A phenylalanine on a loop, just past a greasy N-terminal stretch, is the landmark of this site. Nearby are a strand edge and loops rich in acidic residues. The target is a chagasin domain-containing protein (proteinase inhibitor family I42) from the SAR202 cluster, and the binder is a 92-residue helical minibinder.

Target: MRYVLFLILLMAGCSFSQGERVIFNVTCDRFLEDKHLNWSVYLQPEDSLLITLCSNSTTGFQWSEFARINDERVLTQVEHTYTPPQMEIPGAPGKESWVLTPLKKGKSVVSWEYSRPWVGGEKSEWTLTATVVVE

Starting binder: NAERRQELIREILRDMQELLPRFKEQLQQARQRLRQRGQSSSSARESARRQLQRDAMRELVRRIRQRMGPGGSLSLLQFFARIFYHLLDNIA

Computed backbone of the complex, before any changes:
């Protein structure tokens, strides 16, 4: 235990490997056209994935705080953020963002669901499914 | 800001020192419950481990986010998330 933590301190003193941040932004108009999106995403182990989706809380709909990750050995979620609309326009949508980071090479499906979260609320109004390949 | 970064790193290491033994204890307890119920298949054990790893990872990430604040460094979070998962995965 102590030797592992000491090694971590030594490694933390080194420069981190710099990966790319792979960015996807999905507008409300895109979801109004196609309610259910399916993607393939390719990452290197040092990359991160930033997904930003239209989110309008005034409608009672919201995305789940955690993306559903099929294989948590390959990917983990490290951030979820809501960004309100920049301009004060009545009914304007905000955005929700998630950051996912690879843990090892492999493949995992990740799913996002836009729903009214209460019992009897509308479910899966919009979905995004990403097949993430870390290679 | 090297002093603030070093302090943050020390705090994260302390969090990991707390969370690793907790995960080990929780894993042992979950395995004992499965054995007592006659439900200790390899798939049941793997499923219990994955849930506990998810819980531990989410807690570490939550603590790091709390300490860094909303504008904190993603690269530092990624670094520790990868290390912590490796450490969890090495616990028998």
């Amino acid at each position: 235990m102590r030797y592992v933590l000491f090694l971590i301190l030594l490694m933390a003193g080194c420069s981190f490997s710099q990966g790319e941040r792979v960015i996807f932004n999905v507008t409300c108009d895109r979801f109004l056209e196609d309610k259910h999106l399916n993607w393939s995403v390719y990452l290197q182990p040092e990359d991160s994935l930033l997904i930003t989706l239209c989110s309008n809380s005034t409608t009672g709909f919201q995305w789940s705080e955690f993306a559903r990750i099929n294989d948590e050995r390959v990917l983990t979620q490290v951030e979820h953020t809501y960004t309100p609309p920049q301009m004060e326009i009545p009914g304007a949508p905000g955005k929700e963002s998630w950051v996912l980071t690879p843990l090892k090479k492999g493949k995992s499906v990740v799913s996002w669901e836009y729903s009214r979260p209460w019992v009897g609320g509308e479910k899966s109004e919009w979905t995004l499914t990403a097949t993430v390949v870390v290679e | 800001n090297a002093e603030r970064r070093q302090e943050l790193i020390r705090e994260i290491l302390r969090d990991m020192q707390e969370l690793l033994p907790r995960f080990k204890e929780q894993l042992q307890q979950a395995r004992q419950r499965l054995r007592q119920r006659g439900q200790s298949s390899s798939s049941a054990r793997e499923s219990a481990r994955r849930q506990l790893q998810r819980d531990a990872m989410r807690e570490l990430v939550r603590r790091i986010r709390q300490r860094m604040g909303p504008g904190g460094s993603l690269s530092l979070l990624q670094f520790f998330a990868r290390i912590f998962y490796h450490l969890l995965d090495n616990i028998a």

All structures and outcomes here are computed predictions, not measurements. Each mutant is built on the best binder so far, the working design, and mutations always refer to the binder.

## Mutant 1: Q78E, Y85S

Together, Q78E and Y85S yield a binder predicted to grip the target more firmly than the start. On helix 3, Glu78 keeps glutamine's hydrogen bond to target Thr101 but drops the one to the Asp47 backbone. Ser85 still touches target Leu103 but, unlike tyrosine, misses Arg73. These losses don't explain the gain, though binder Leu74 and Arg82 find new packing. Both mutations carry forward.

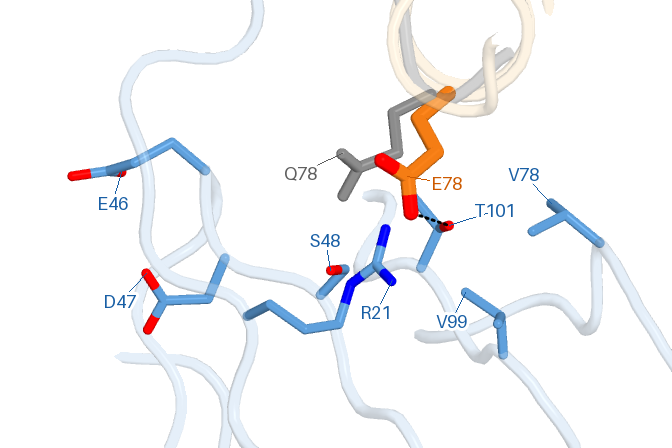
Q78E near target Asp47 and Thr101, with the old side chain gray, the new one orange and target residues blue. The close-ups each come from a single predicted structure, whose polar contacts are dashed; a bond that most other predictions lack is treated as absent in the text.

## Mutant 2: L13Q, Q17A

Against the working design, L13Q with Q17A ranks lower for predicted binding. On helix 1, position 13 moves from target Leu9 to Ile8, and position 17 from Leu5 to Met1. Polar glutamine may suit this greasy stretch less than leucine, but either mutation could be responsible.

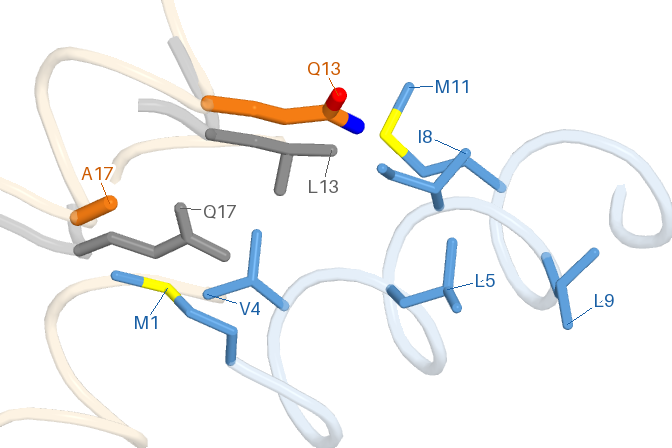
L13Q and Q17A near target Met1, Leu5, Ile8 and Leu9.

## Mutant 3: L13V, R49E, L77A

With L13V, R49E and L77A, modelled binding deteriorates. The shorter Val13 and Ala77 let go of target Leu9 and Val78, respectively. Glu49, on helix 2, removes a positive charge near target Arg73 but forms no lasting contact. The lost hydrophobic packing plausibly outweighs that relief.

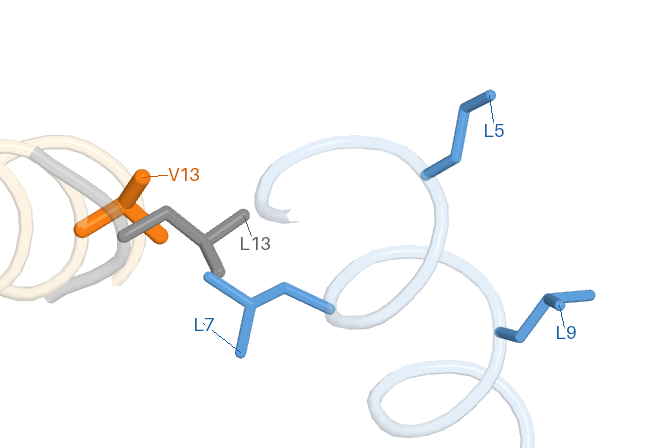
L13V near target Leu5, Leu7 and Leu9.

## Mutant 4: R82A

The model says R82A weakens the interface drastically, leaving no reliable binding pose. Arg82 on helix 3 hydrogen-bonds to the backbone of target Pro45, Asp47 and Pro102 and lies against Glu46. Alanine's side chain has neither the reach nor the donors for this, so the arginine looks like an anchor.

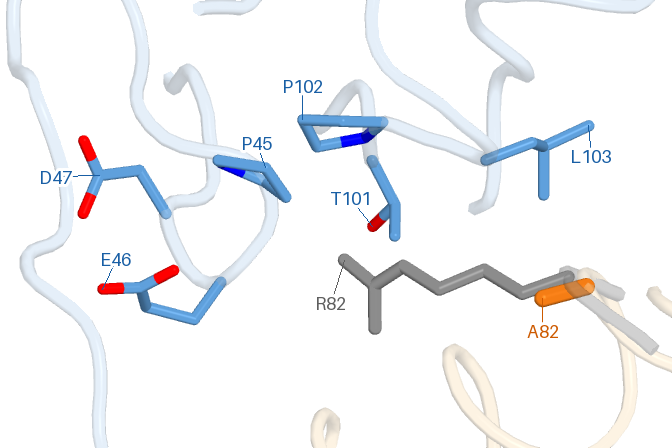
R82A near target Pro45, Glu46, Asp47 and Pro102.

## Mutant 5: E78A, I83V

The E78A, I83V mutant is expected to bind less avidly than the working design. Ala78 still rests on target Thr101 but cannot hydrogen-bond to it, while Val83 meets target Ile8, which isoleucine only grazed. The missing bond is a plausible cost, even though binder Arg82 picks up its own bond to Thr101.

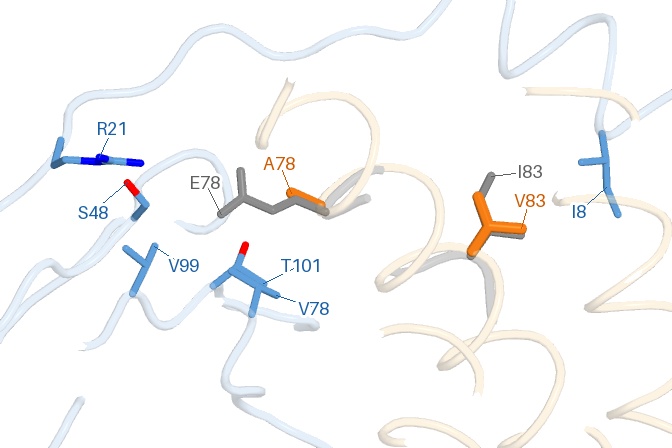
E78A and I83V near target Thr101 and Ile8.

## Mutant 6: R58V, E78D, I83N

For R58V, E78D and I83N, the computed interface is far worse, with no trustworthy pose. Valine removes helix 2's Arg58, which lay against target Phe66 and formed a salt bridge with Glu72. Aspartate shortens the reach toward target Thr101, and asparagine puts a polar group near Ile8. Any of these could contribute.

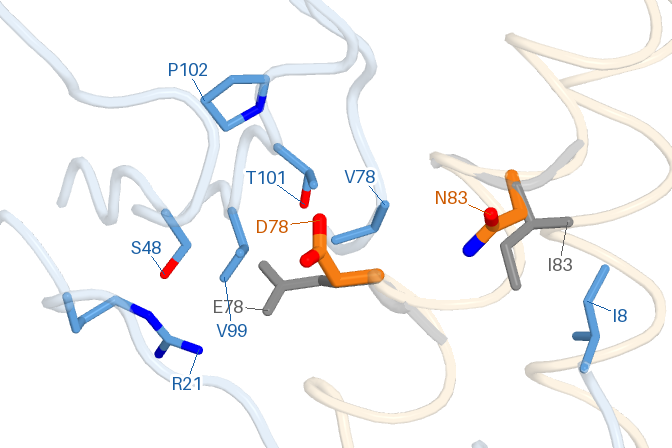
E78D and I83N, laid onto the earlier design's pose, near target Thr101 and Ile8.

## Mutant 7: R65K

R65K yields a binder predicted to hold about as firmly as the working design. On helix 2, lysine preserves arginine's salt bridge with target Glu79, trading packing there for a hydrogen bond to the Val78 backbone. Either positive side chain seems to serve, and Arg65 stays.

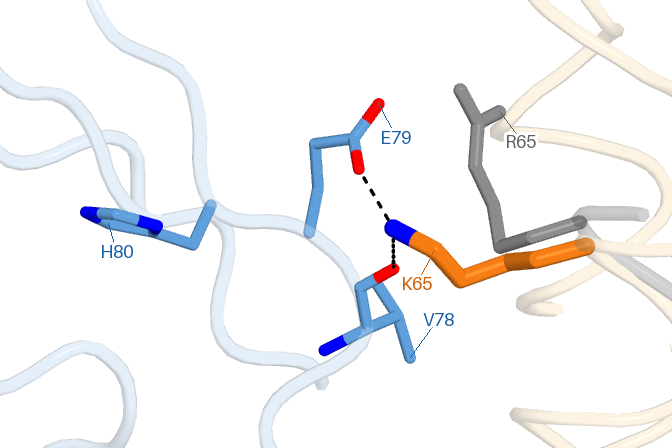
R65K beside target Val78 and Glu79.

## Mutant 8: E78R

Compared with the working design, E78R ranks higher for predicted binding. Arginine keeps the packing and hydrogen bond with target Thr101, and also reaches Glu46, lying against it and bonding to its backbone. A long, positive hydrogen-bond donor probably suits this acidic loop better than another carboxylate. E78R joins the working design.

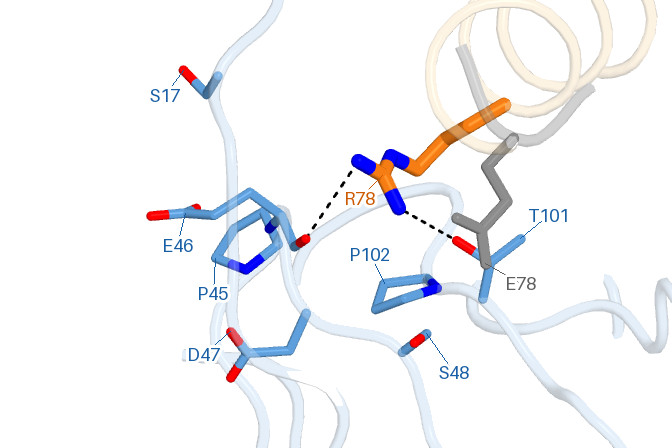
E78R near target Glu46, Asp47 and Thr101.

## Mutant 9: R65K with Arg78

With R65K on this background, modelled binding is essentially unchanged. Arg65 was only leaning on target Glu79, whereas lysine forms a salt bridge with it and both touches and hydrogen-bonds to Val78. The richer contacts bring no clear gain, so the mutation is not kept.

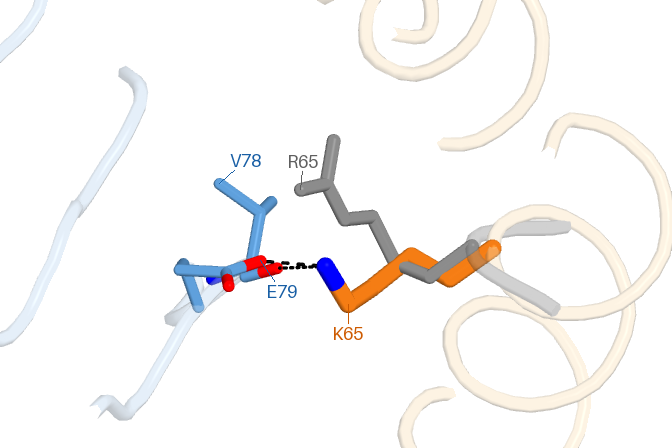
R65K next to target Val78 and Glu79.

## Mutant 10: I12V, L13Q, A81V

The model has I12V, L13Q and A81V weakening the interface. Neither Ile12 nor Leu13 had a stable target contact, though Gln13 now meets target Leu7. Val81 on helix 3 merely brushes target Thr76, Thr101 and Leu103. Binder Asp89 loses its packing on target Arg73, but the cause of the drop is unclear.

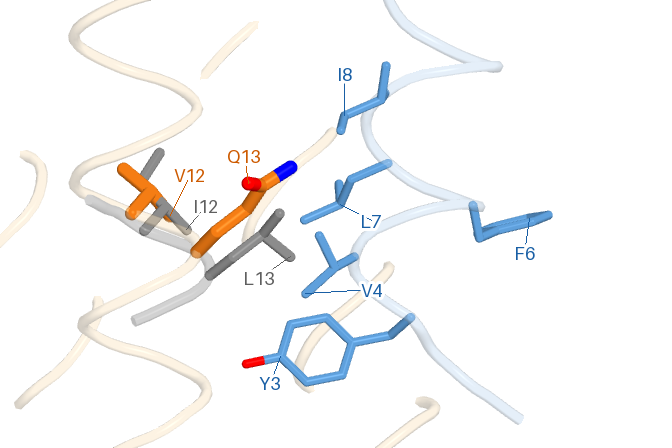
L13Q and I12V near target Phe6, Leu7 and Ile8.

## Mutant 11: Q6R, L13Q

The Q6R, L13Q mutant is predicted to bind less avidly than the working design. Position 6 on helix 1 has no lasting target contact either way, and Gln13 gains one with target Ile8, so contacts don't explain the loss. Every mutant replacing Leu13 has fared worse, though always with other mutations present.

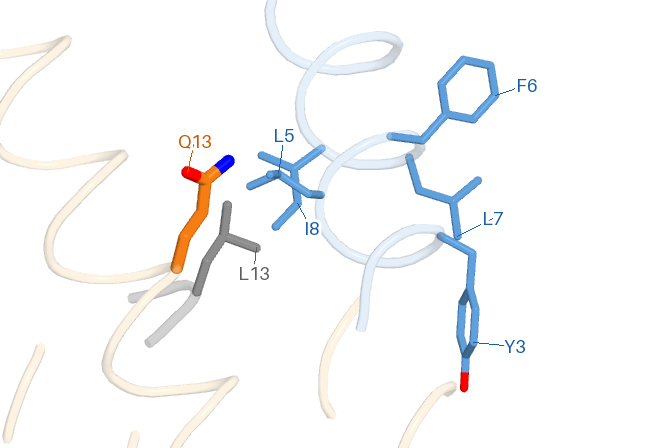
L13Q near target Leu5, Leu7 and Ile8.

## Mutant 12: R58F, R65L, R78N

With R58F, R65L and R78N, the predicted interface binds far worse, and no dependable pose emerges. The replaced arginines touched target Phe66, Glu79, and the Glu46 and Thr101 patch, respectively. Stripping so much positive charge from a binder facing an acidic surface is a likely cause, but the effects can't be separated.

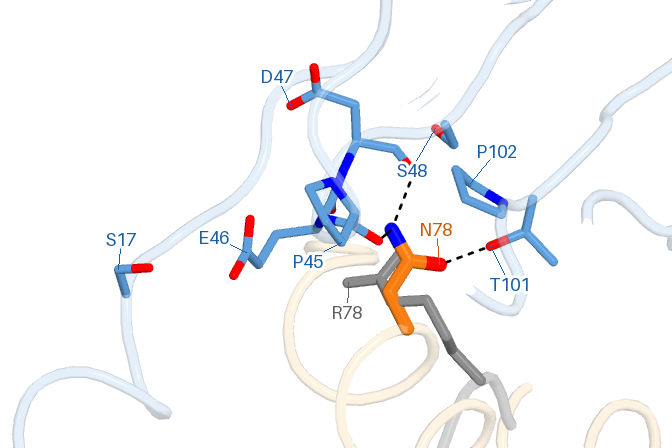
R78N near target Glu46, Asp47 and Thr101.

## Mutant 13: R5L, S75R, D89E

R5L, S75R and D89E give a binder with about the same predicted grip. Arg5 on helix 1 grazed target Phe16 and Ser75 on helix 3 rested against it. Their replacements do neither, and binder Phe79 leaves that ring too. Glu89 forms a salt bridge with target Arg73, perhaps compensating. None is kept.

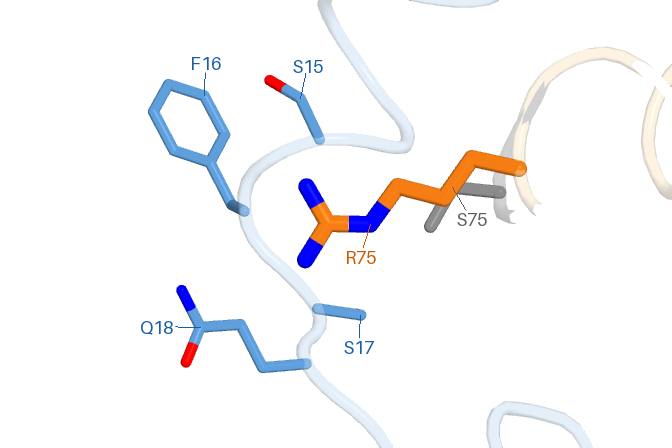
S75R near target Ser15, Phe16, Ser17 and Gln18.

## Mutant 14: R37A, V61I, R65K

Set against the working design, R37A with V61I and R65K ranks higher in the predictions. Position 37 stays clear of the target. On helix 2, Ile61 covers target Val78 as valine did, with a larger hydrophobic side chain, and Lys65 again engages Val78 and Glu79. Binder Arg78 adds a bond to the target Asp47 backbone. Since R65K alone was neutral, a snugger Ile61 is a tempting but untested explanation. All three carry forward.

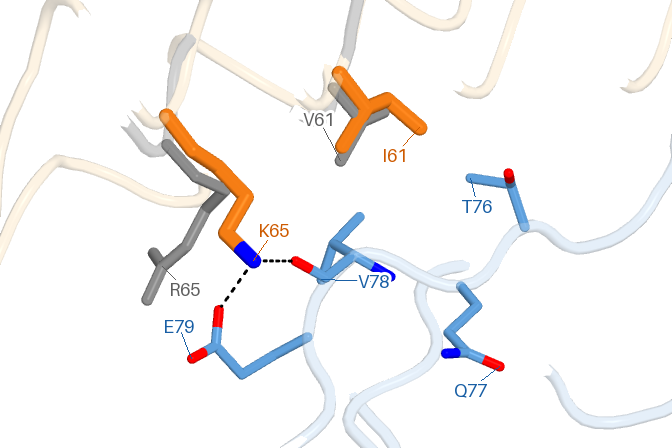
R65K and V61I beside target Val78 and Glu79.

## Mutant 15: R78E

With R78E, modelled binding declines. Glutamate holds on to target Thr101 but cannot donate arginine's hydrogen bonds to the Glu46 and Asp47 backbone. The pose shifts, and binder Arg58 and Ser75 come off target Phe66 and Phe16, respectively. This reversal supports the case for arginine here.

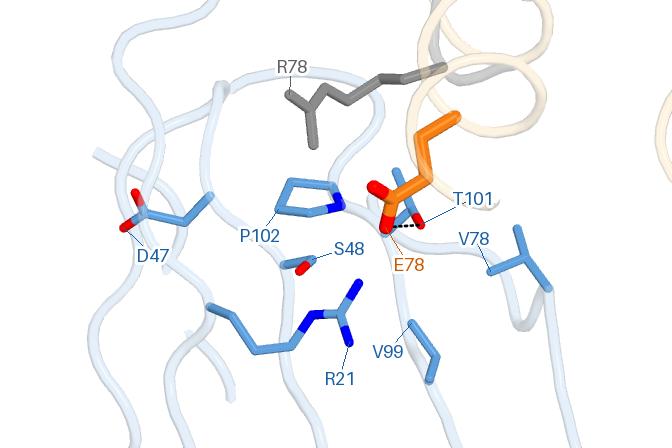
R78E near target Asp47, Ser48 and Thr101.

## Mutant 16: Q6A

The model says Q6A leaves the interface intact. Neither glutamine nor alanine makes a sustained target contact from this spot on helix 1, so there is apparently little to lose. Gln6 stays.

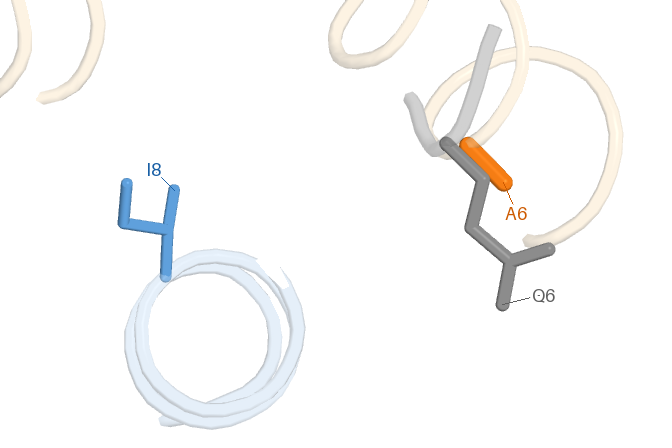
Q6A with target Ile8.

## Mutant 17: Q53F

Q53F is expected to bind about as well as the working design. On helix 2, phenylalanine settles against target Glu72 and Arg73, where glutamine had no regular contact. Covering charged loop residues with a ring may simply earn little, and the mutation is not kept.

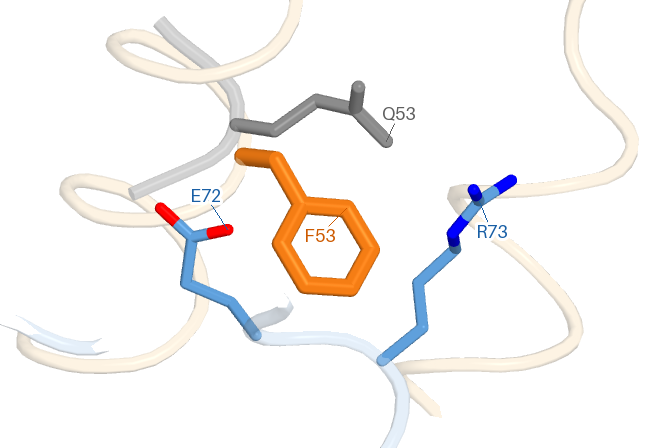
Q53F beside target Glu72 and Arg73.

## Mutant 18: M57I, R78E, A81V

For M57I, R78E and A81V, the computed interface binds worse. Ile57 on helix 2 and Val81 only skim target Thr76 and Leu103. Glu78 again forfeits the bonds to target Glu46 and Asp47, and binder Arg82 slips off target Leu103. R78E was harmful alone, making it the main suspect.

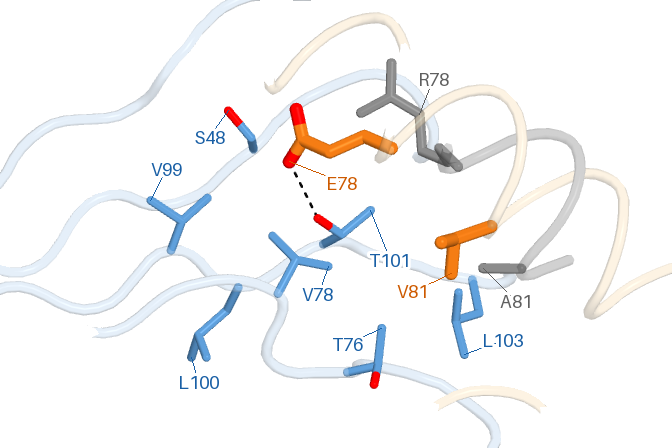
R78E and A81V near target Thr76, Thr101 and Leu103.

## What this target wants

The best design overall is mutant 14, carrying R37A, V61I, R65K, Q78R and Y85S relative to the start. It is predicted to bind far better than the start, with a confidently modelled interface.

Final binder: NAERRQELIREILRDMQELLPRFKEQLQQARQRLRQAGQSSSSARESARRQLQRDAMRELIRRIKQRMGPGGSLSLLRFFARIFSHLLDNIA

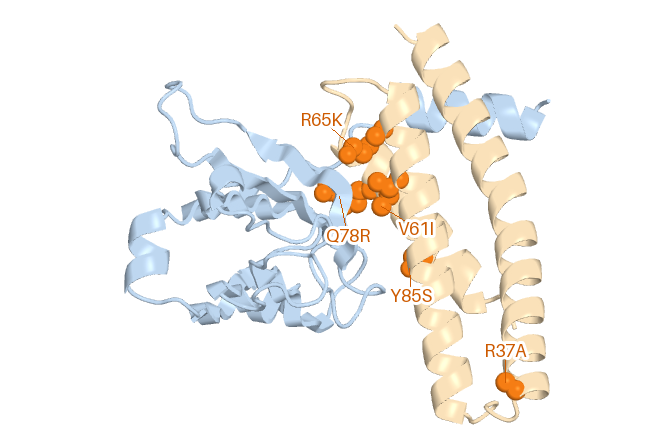
The final complex, with the target pale blue, the binder pale orange and side chains that differ from the start as orange spheres.

Above all, the predictions favor arginines at binder positions 78 and 82. These long donors bond to the backbone of the target's Pro45–Asp47 loop and to the Thr101–Leu103 stretch, and single mutations support both.

Around them, the favored design covers target Val78 with aliphatic Ile61 and Leu77, and meets target Met11 and Phe16 with aromatic Phe79, assisted by Ile9, Ser75 and Phe80. Charges are complementary: lysine or arginine at 65 faces target Glu79, Arg54 faces Glu72, and Asp89 faces Arg73. Binder Arg58 lies against target Phe66. Most of these were never tested alone.

The predictions argue against removing Arg82 or putting an acid in place of Arg78. Less firmly, since the evidence comes from combined mutations, they discourage replacing Leu13, Arg58 or Leu77, or enlarging Ala81. Extra contacts, as at position 53, do not by themselves improve predicted binding.